# Side-chain swaps in a minibinder against a CRM domain protein

A lysine projects from a strand of the target, offering a partner both a long hydrocarbon stem and a positively charged tip. The target is a CRM domain-containing protein from Pyrodictiaceae, and the partner is a helical minibinder of 67 residues.

Target sequence: MRVDLKRLKEIVQQGPADVIIGKNGLSEGVIREIDRRLKEKGVIKVKALRSAIAVTGLDRKTLARRVAELVNARLLDVRGRTFVLFRYEDYVRAHGGGETPNSGYKARGVSGGERAGRRWSQRLRYPRTS

Starting binder: SPETEEDLEEIKIIVDMKLSQAGGFLSDEDKERAIREFLDMEGYEPGSIAYQILARIFRRYLRERFY

Predicted starting complex, target first:
């Protein structure tokens, strides 16, 4: 299946954010949520709040690349503190004609936390000057 | 200030996300929850003077923009 990534990223950027990263930075919880939304849709928009930049110490582009690496996704676009992530196999599964999408687990947000990953950072929160 | 203006744009992003989830309408309670969630996500301490001032600014902003 061919995917027009240029058109896709424009459509996604015009829509609402799927996940917001805030004061907890790149916690296991937010990374797991990003992965879950990628499994459901194959393409998502993520917004990093100012607190996410402060707590991680990463600029907006570096943060976007780090998230893409952590969830094994392609980074399609970075605009301001928003970015678009894409996983081809998940996208084809969700939008292709060959197989029923895996929808059985999308509402499992109440299961509680999973094991802590050594790849995440829960860096110190920096106070705001304003 | 520039930081307050940026905060206003970011709370709009959270409100737009909640509008999409709610089918196009937010009650006053939903708007209050959006303000609390934003301030929590940005790390403001509940009950602090900064929190109270920003909450009032955001209520005014949302009232004027989203009625």
């Amino acid at each position: 299946m061919r995917v027009d990534l240029k058109r896709l990223k424009e459509i996604v950027q015009q829509g609402p954010a799927d996940v917001i990263i805030g004061k907890n930075g790149l916690s296991e919880g937010v990374i797991r949520e990003i992965d879950r939304r990628l499994k459901e849709k194959g393409v998502i928009k993520v917004k990093a709040l100012r607190s996410a930049i402060a707590v991680t110490g990463l600029d907006r582009k570096t943060l976007a690349r780090r998230v893409a690496e952590l969830v094994n996704a392609r980074l399609l676009d970075v605009r301001g503190r928003t970015f678009v992530l894409f996983r081809y196999e998940d996208y084809v599964r969700a939008h292709g004609g060959g197989e029923t999408p895996n929808s059985g687990y999308k509402a499992r947000g109440v299961s509680g936390g999973e094991r802590a990953g050594r790849r995440w950072s829960q860096r110190l929160r920096y106070p705001r000057t304003s | 200030s520039p930081e307050t203006e940026e905060d206003l744009e970011e709370i709009k992003i959270i409100v737009d996300m909640k509008l999409s989830q709610a089918g196009g309408f937010l009650s006053d309670e939903d708007k209050e929850r959006a303000i609390r969630e934003f301030l929590d996500m940005e790390g403001y301490e509940p009950g602090s003077i900064a929190y109270q001032i920003l909450a009032r600014i955001f209520r005014r902003y949302l009232r004027e923009r989203f009625y």

That lysine is K47. The target site also includes V19 and I20 on a strand, R50 and S51 in a helix, and K23, L49 and R81 in loops. All structures and binding effects here come from computation, not measurement.

Each round makes its swaps in the binder and is compared with the current lead, the best design so far.

## Round 1: E42L

Assuming the binder acquires E42L, the complex is predicted to be less stable. The swap replaces an acid on helix 2 with a hydrophobic side chain. Neither the start nor this variant can be placed reliably on the target, so contacts cannot explain the result.

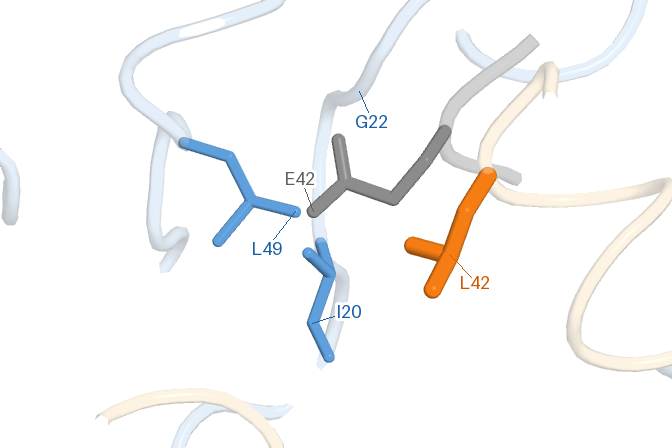
E42L near target I20, G22 and L49, with the old binder laid onto the new pose, the old side chain gray, the new one orange and target residues blue. Throughout, dashed lines are the polar contacts of just the one model drawn; the discussion ignores those that don't recur across predictions.

## Round 2: E10Q

Predicted binding, given E10Q, drops. On helix 1, glutamine keeps the length of glutamate but loses its charge. The binder's placement remains uncertain, and the start stays the current lead.

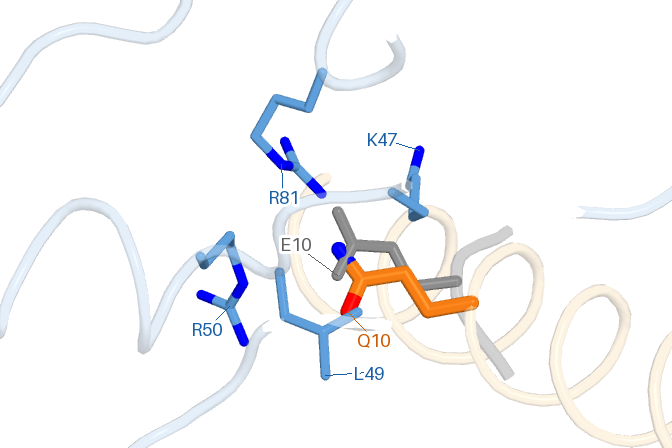
E10Q with target K47, L49, R50 and R81.

## Round 3: E42N

Carrying E42N, the binder is expected to bind worse than the current lead. A short, neutral amide joins leucine in failing to improve on glutamate here, again without a dependable model to show why.

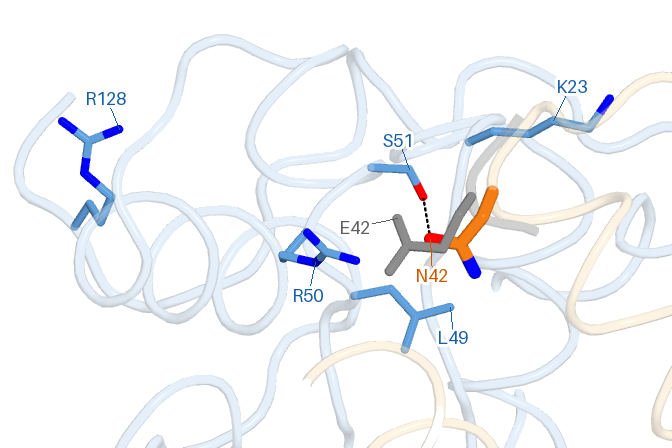
E42N with target K23, L49, R50, S51 and R128.

## Round 4: E10Y

With E10Y, the modelled complex is less stable. Tyrosine puts a bulky aromatic ring in place of the acid, but the pose is too doubtful to tell what the ring meets.

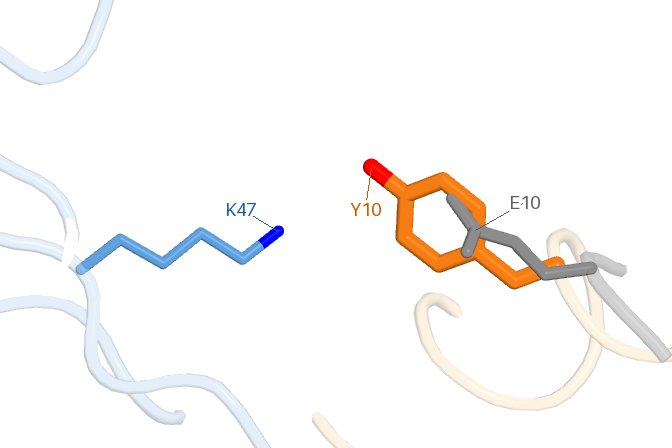
E10Y near target K47, with the old binder overlaid on the new pose.

## Round 5: M17R

Given M17R, computed binding falls. A flexible hydrophobic side chain on helix 1 becomes a positive one. That may suit a site rich in lysine and arginine poorly, though there are no trustworthy contacts to support the idea.

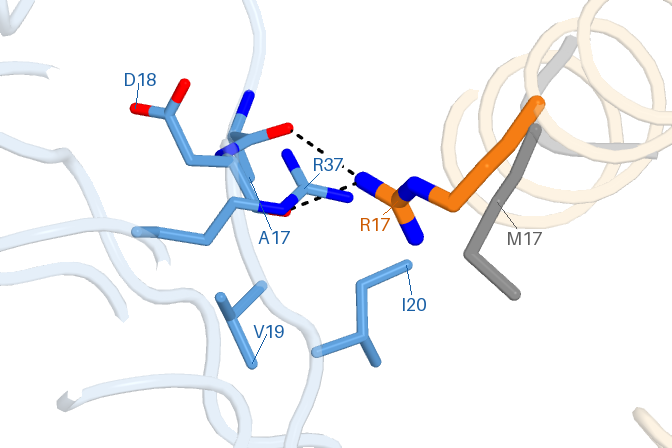
M17R near target A17, D18, V19, I20 and R37, with the old binder overlaid on the new pose.

## Round 6: D7E + D40N

Carrying D7E + D40N, the binder is predicted to bind worse than the current lead. One swap lengthens an acid on helix 1, and the other neutralizes an acid on helix 2. Their effects cannot be separated, and the placement is still unresolved.

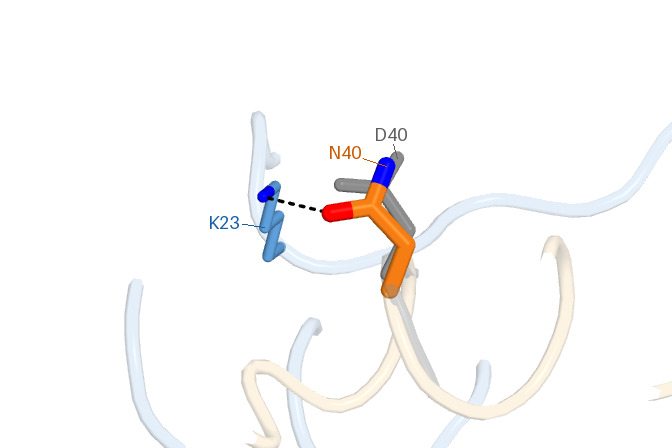
D40N beside target K23.

## Round 7: E10D

Assuming the binder acquires E10D, the complex is predicted to be far more stable. The binder now has a well-defined position. Its D10 rests against target K47 and L49 and forms salt bridges, close pairings of opposite charges, with K47 and R81.

Aspartate has the charge of glutamate and is one methylene group shorter. Plausibly, this holds the carboxylate at a good distance from the basic residues while letting helix 1 settle against the target. E10D is carried forward in the new lead.

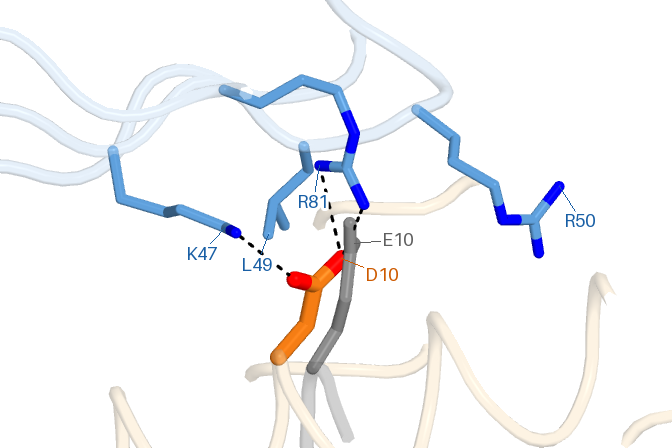
E10D with target K47, L49, R50 and R81.

## Round 8: E6D + E42G

Modelled binding, given E6D + E42G, drops. On helix 1, E6 lies against target R50, whereas D6 forms a salt bridge with target R81. On helix 2, E42 leans on target L49 and R50 and hydrogen-bonds to the backbone of R50 and S51, as well as to the S51 side chain. Glycine only grazes L49 and S51.

Elsewhere, binder I13 gains contact with target A17, but the backbone of binder D40 loses its hydrogen bond to target K23, and binder M41 leaves target L49. Removing the E42 network is a plausible cost, though neither swap is tested alone. Both are discarded.

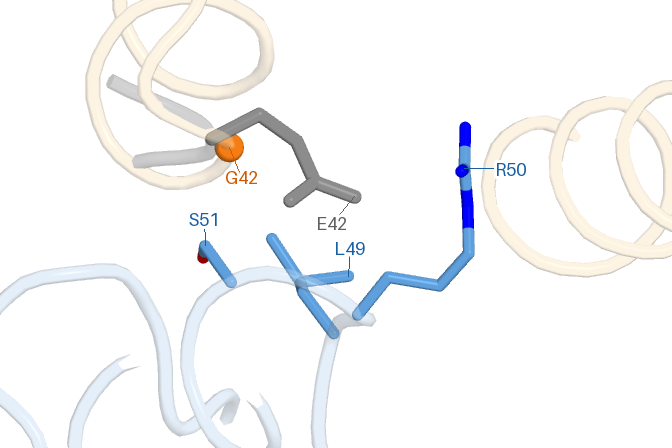
E42G with target L49, R50 and S51.

## Round 9: D7Q + D40Q

Carrying D7Q + D40Q, the binder is expected to bind far worse than the current lead. In the lead, binder D7 forms a salt bridge with target R50, as binder D40 does with target K23. Neutral glutamines cannot supply these charge pairs, which may be why the variant no longer has a reliable pose. How the loss divides between the swaps is unknown.

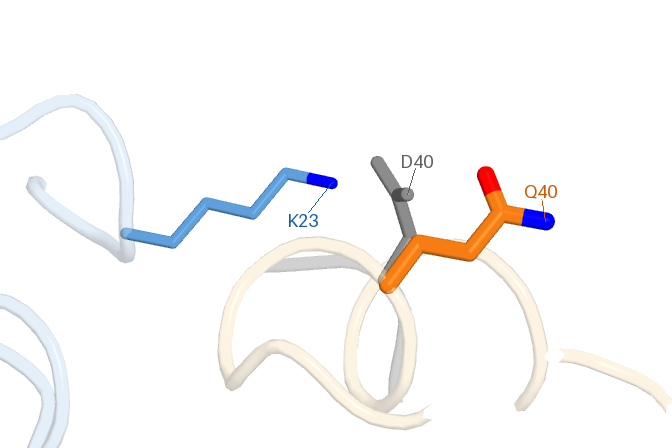
D40Q near target K23, with the variant laid onto the earlier design's pose.

## Round 10: D40A

With D40A, the computed complex is far less stable. Binder D40 engages target K23 through a salt bridge and a hydrogen bond from its own backbone, while alanine hardly reaches the lysine. This single swap suggests that the acid is an important anchor for helix 2.

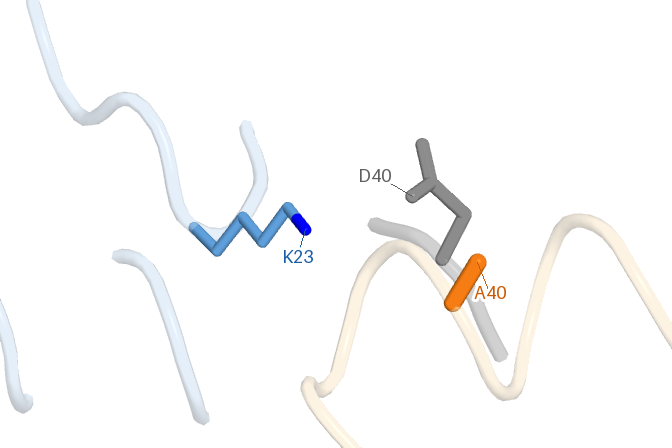
D40A beside target K23.

## Round 11: D7W + M41I

Given D7W + M41I, predicted binding declines. Tryptophan lies against target R50 but gives up the salt bridge. Binder M41 nestles against target I20 and L49, whereas isoleucine meets G22 instead, keeping the backbone hydrogen bonds to target K23 and S51.

The pose shifts, and packing is lost between binder D10 and target K47, and from binder E6 and E42 to target R50. The missing charge, the shorter branched side chain at 41, or both could be responsible. The lead is unchanged.

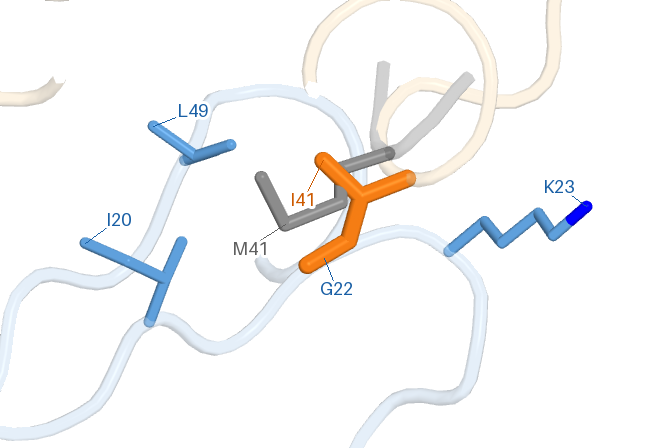
M41I with target I20, G22, K23 and L49.

## Round 12: I14Y

Carrying I14Y, the binder is predicted to bind far better than the current lead. Both isoleucine and tyrosine reach from helix 1 to target I20. Meanwhile, binder M41 loses its packing with target L49, binder E42 its packing with target R50, and binder Y44 its hydrogen bond to R50.

These contacts do not explain so large a gain. One possibility is that the broad ring covers the hydrophobic I20 more fully. I14Y joins E10D in the lead.

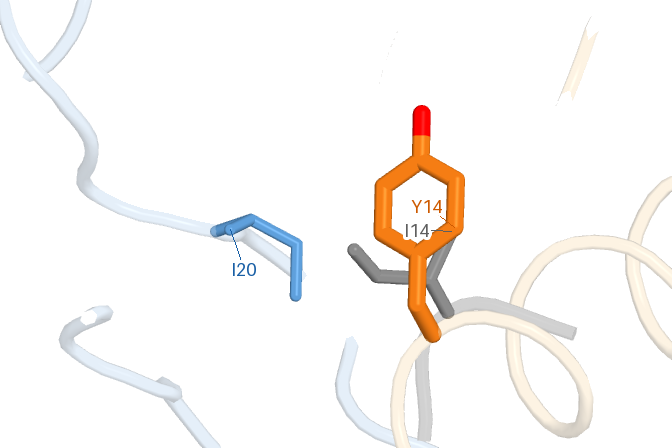
I14Y near target I20, with the old binder overlaid on the new pose.

## Round 13: D10Q

Assuming the binder acquires D10Q, the complex is expected to be far less stable. D10 touches target L49 and pairs with K47 and R81, but with glutamine the whole placement becomes uncertain. The swap adds length and removes charge, and either could matter.

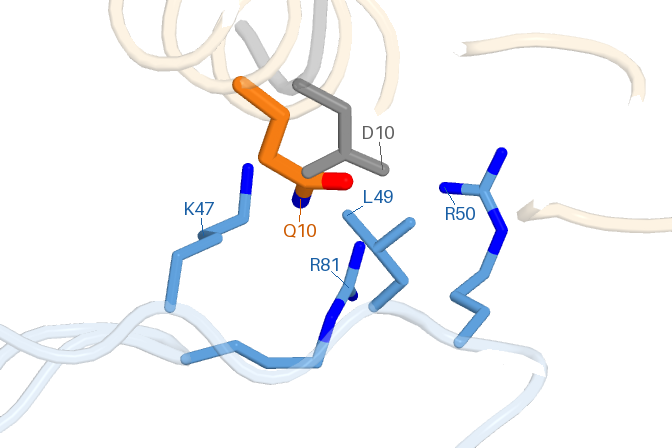
D10Q with target K47, L49, R50 and R81.

## Round 14: D7P

Computed binding, given D7P, drops sharply. The salt bridge to target R50 gives way to a glancing contact. Proline also lacks the backbone NH used in helical hydrogen bonding, so it may disturb helix 1 as well.

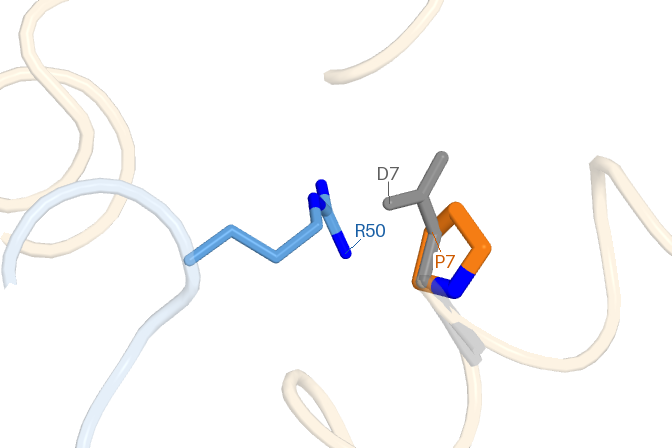
D7P beside target R50.

## Round 15: D40R

Carrying D40R, the binder is modelled to bind far worse than the current lead. The salt bridge and backbone hydrogen bond to target K23 disappear, and arginine scarcely meets that lysine. As with alanine, losing the acid is the likely cause, perhaps compounded here by repulsion between like charges.

The binder shifts and regains the M41, E42 and Y44 contacts lost in round 12, but these evidently do not compensate. D40 stays.

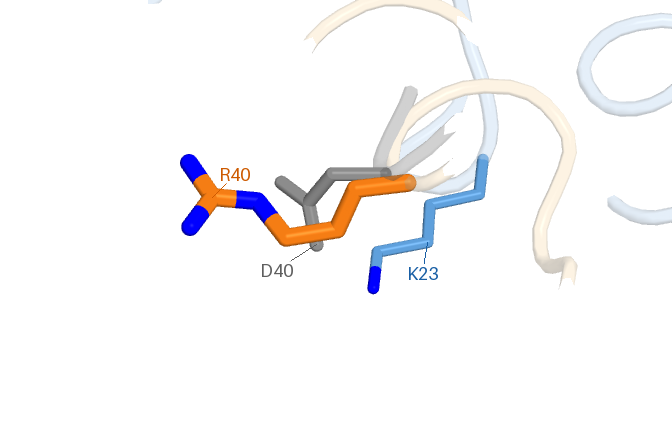
D40R beside target K23.

## Round 16: I11F + I13D

With I11F + I13D, the predicted complex is more stable. Both positions lie on helix 1. Position 11 makes no consistent target contact before or after. At 13, aspartate keeps isoleucine's contact with target K47 and adds a salt bridge to it. Binder M17 also gains packing with target V19, and binder M41 with target G22 and L49.

The new charge pair is an appealing explanation, but an indirect effect of F11 cannot be excluded because the swaps arrive together. Both enter the lead.

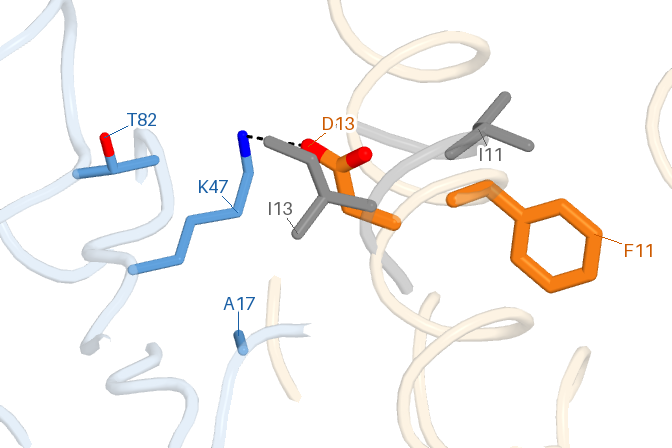
I11F + I13D with target A17, K47 and T82.

## Round 17: D10E

Given D10E, predicted binding falls steeply. Like aspartate, glutamate sits against target K47 and L49 and forms salt bridges with K47 and R81. Binder E6 even gains a salt bridge to target R50.

The contacts therefore do not account for the loss. Read alongside round 7, the result suggests that the longer, more flexible acid reaches the same partners with poorer geometry or a greater cost in ordering. D10 is retained.

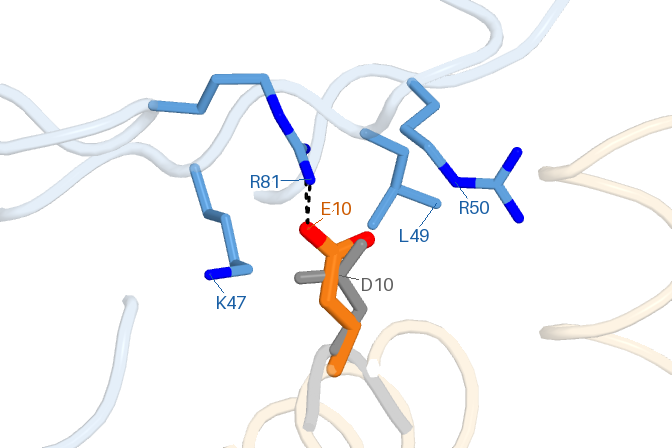
D10E with target K47, L49, R50 and R81.

## The design with E10D + I11F + I13D + I14Y

The best design of the series is the lead from round 16. It is predicted to bind far better than the start, and its interface is modelled with confidence.

Final binder: SPETEEDLEDFKDYVDMKLSQAGGFLSDEDKERAIREFLDMEGYEPGSIAYQILARIFRRYLRERFY

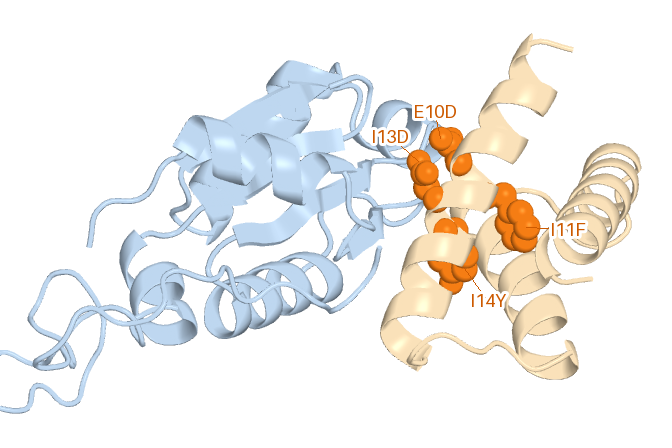
The whole final complex, with the target pale blue, the binder pale orange and the side chains from E10D + I11F + I13D + I14Y as orange spheres.

## What this target wants from a binder

The predictions favor an acidic face on helix 1, directed at the target's basic residues. The clearest preference is for aspartate at binder position 10, pairing with target K47 and R81. Around it, binder E3 and D7 pair with R50, E6 with R81, and D13 with K47, although E3 is never varied and D13 is tested only alongside F11. Helix 2 is best served by aspartate at 40 for target K23, and by glutamate at 42 for hydrogen bonds at target R50 and S51.

The target's nonpolar residues call for nonpolar cover. Tyrosine at binder position 14 is strongly preferred to isoleucine against I20. In the final model, binder M17 covers target A17, V19 and I20, binder M41 spans I20, G22 and L49, and binder F38 also meets L49.

The predictions argue against lengthening D10, even with its charge intact, against removing or reversing the charge at 40, and against proline at 7. Glycine at 42 and isoleucine at 41 also deserve caution, though the evidence for each comes from paired swaps.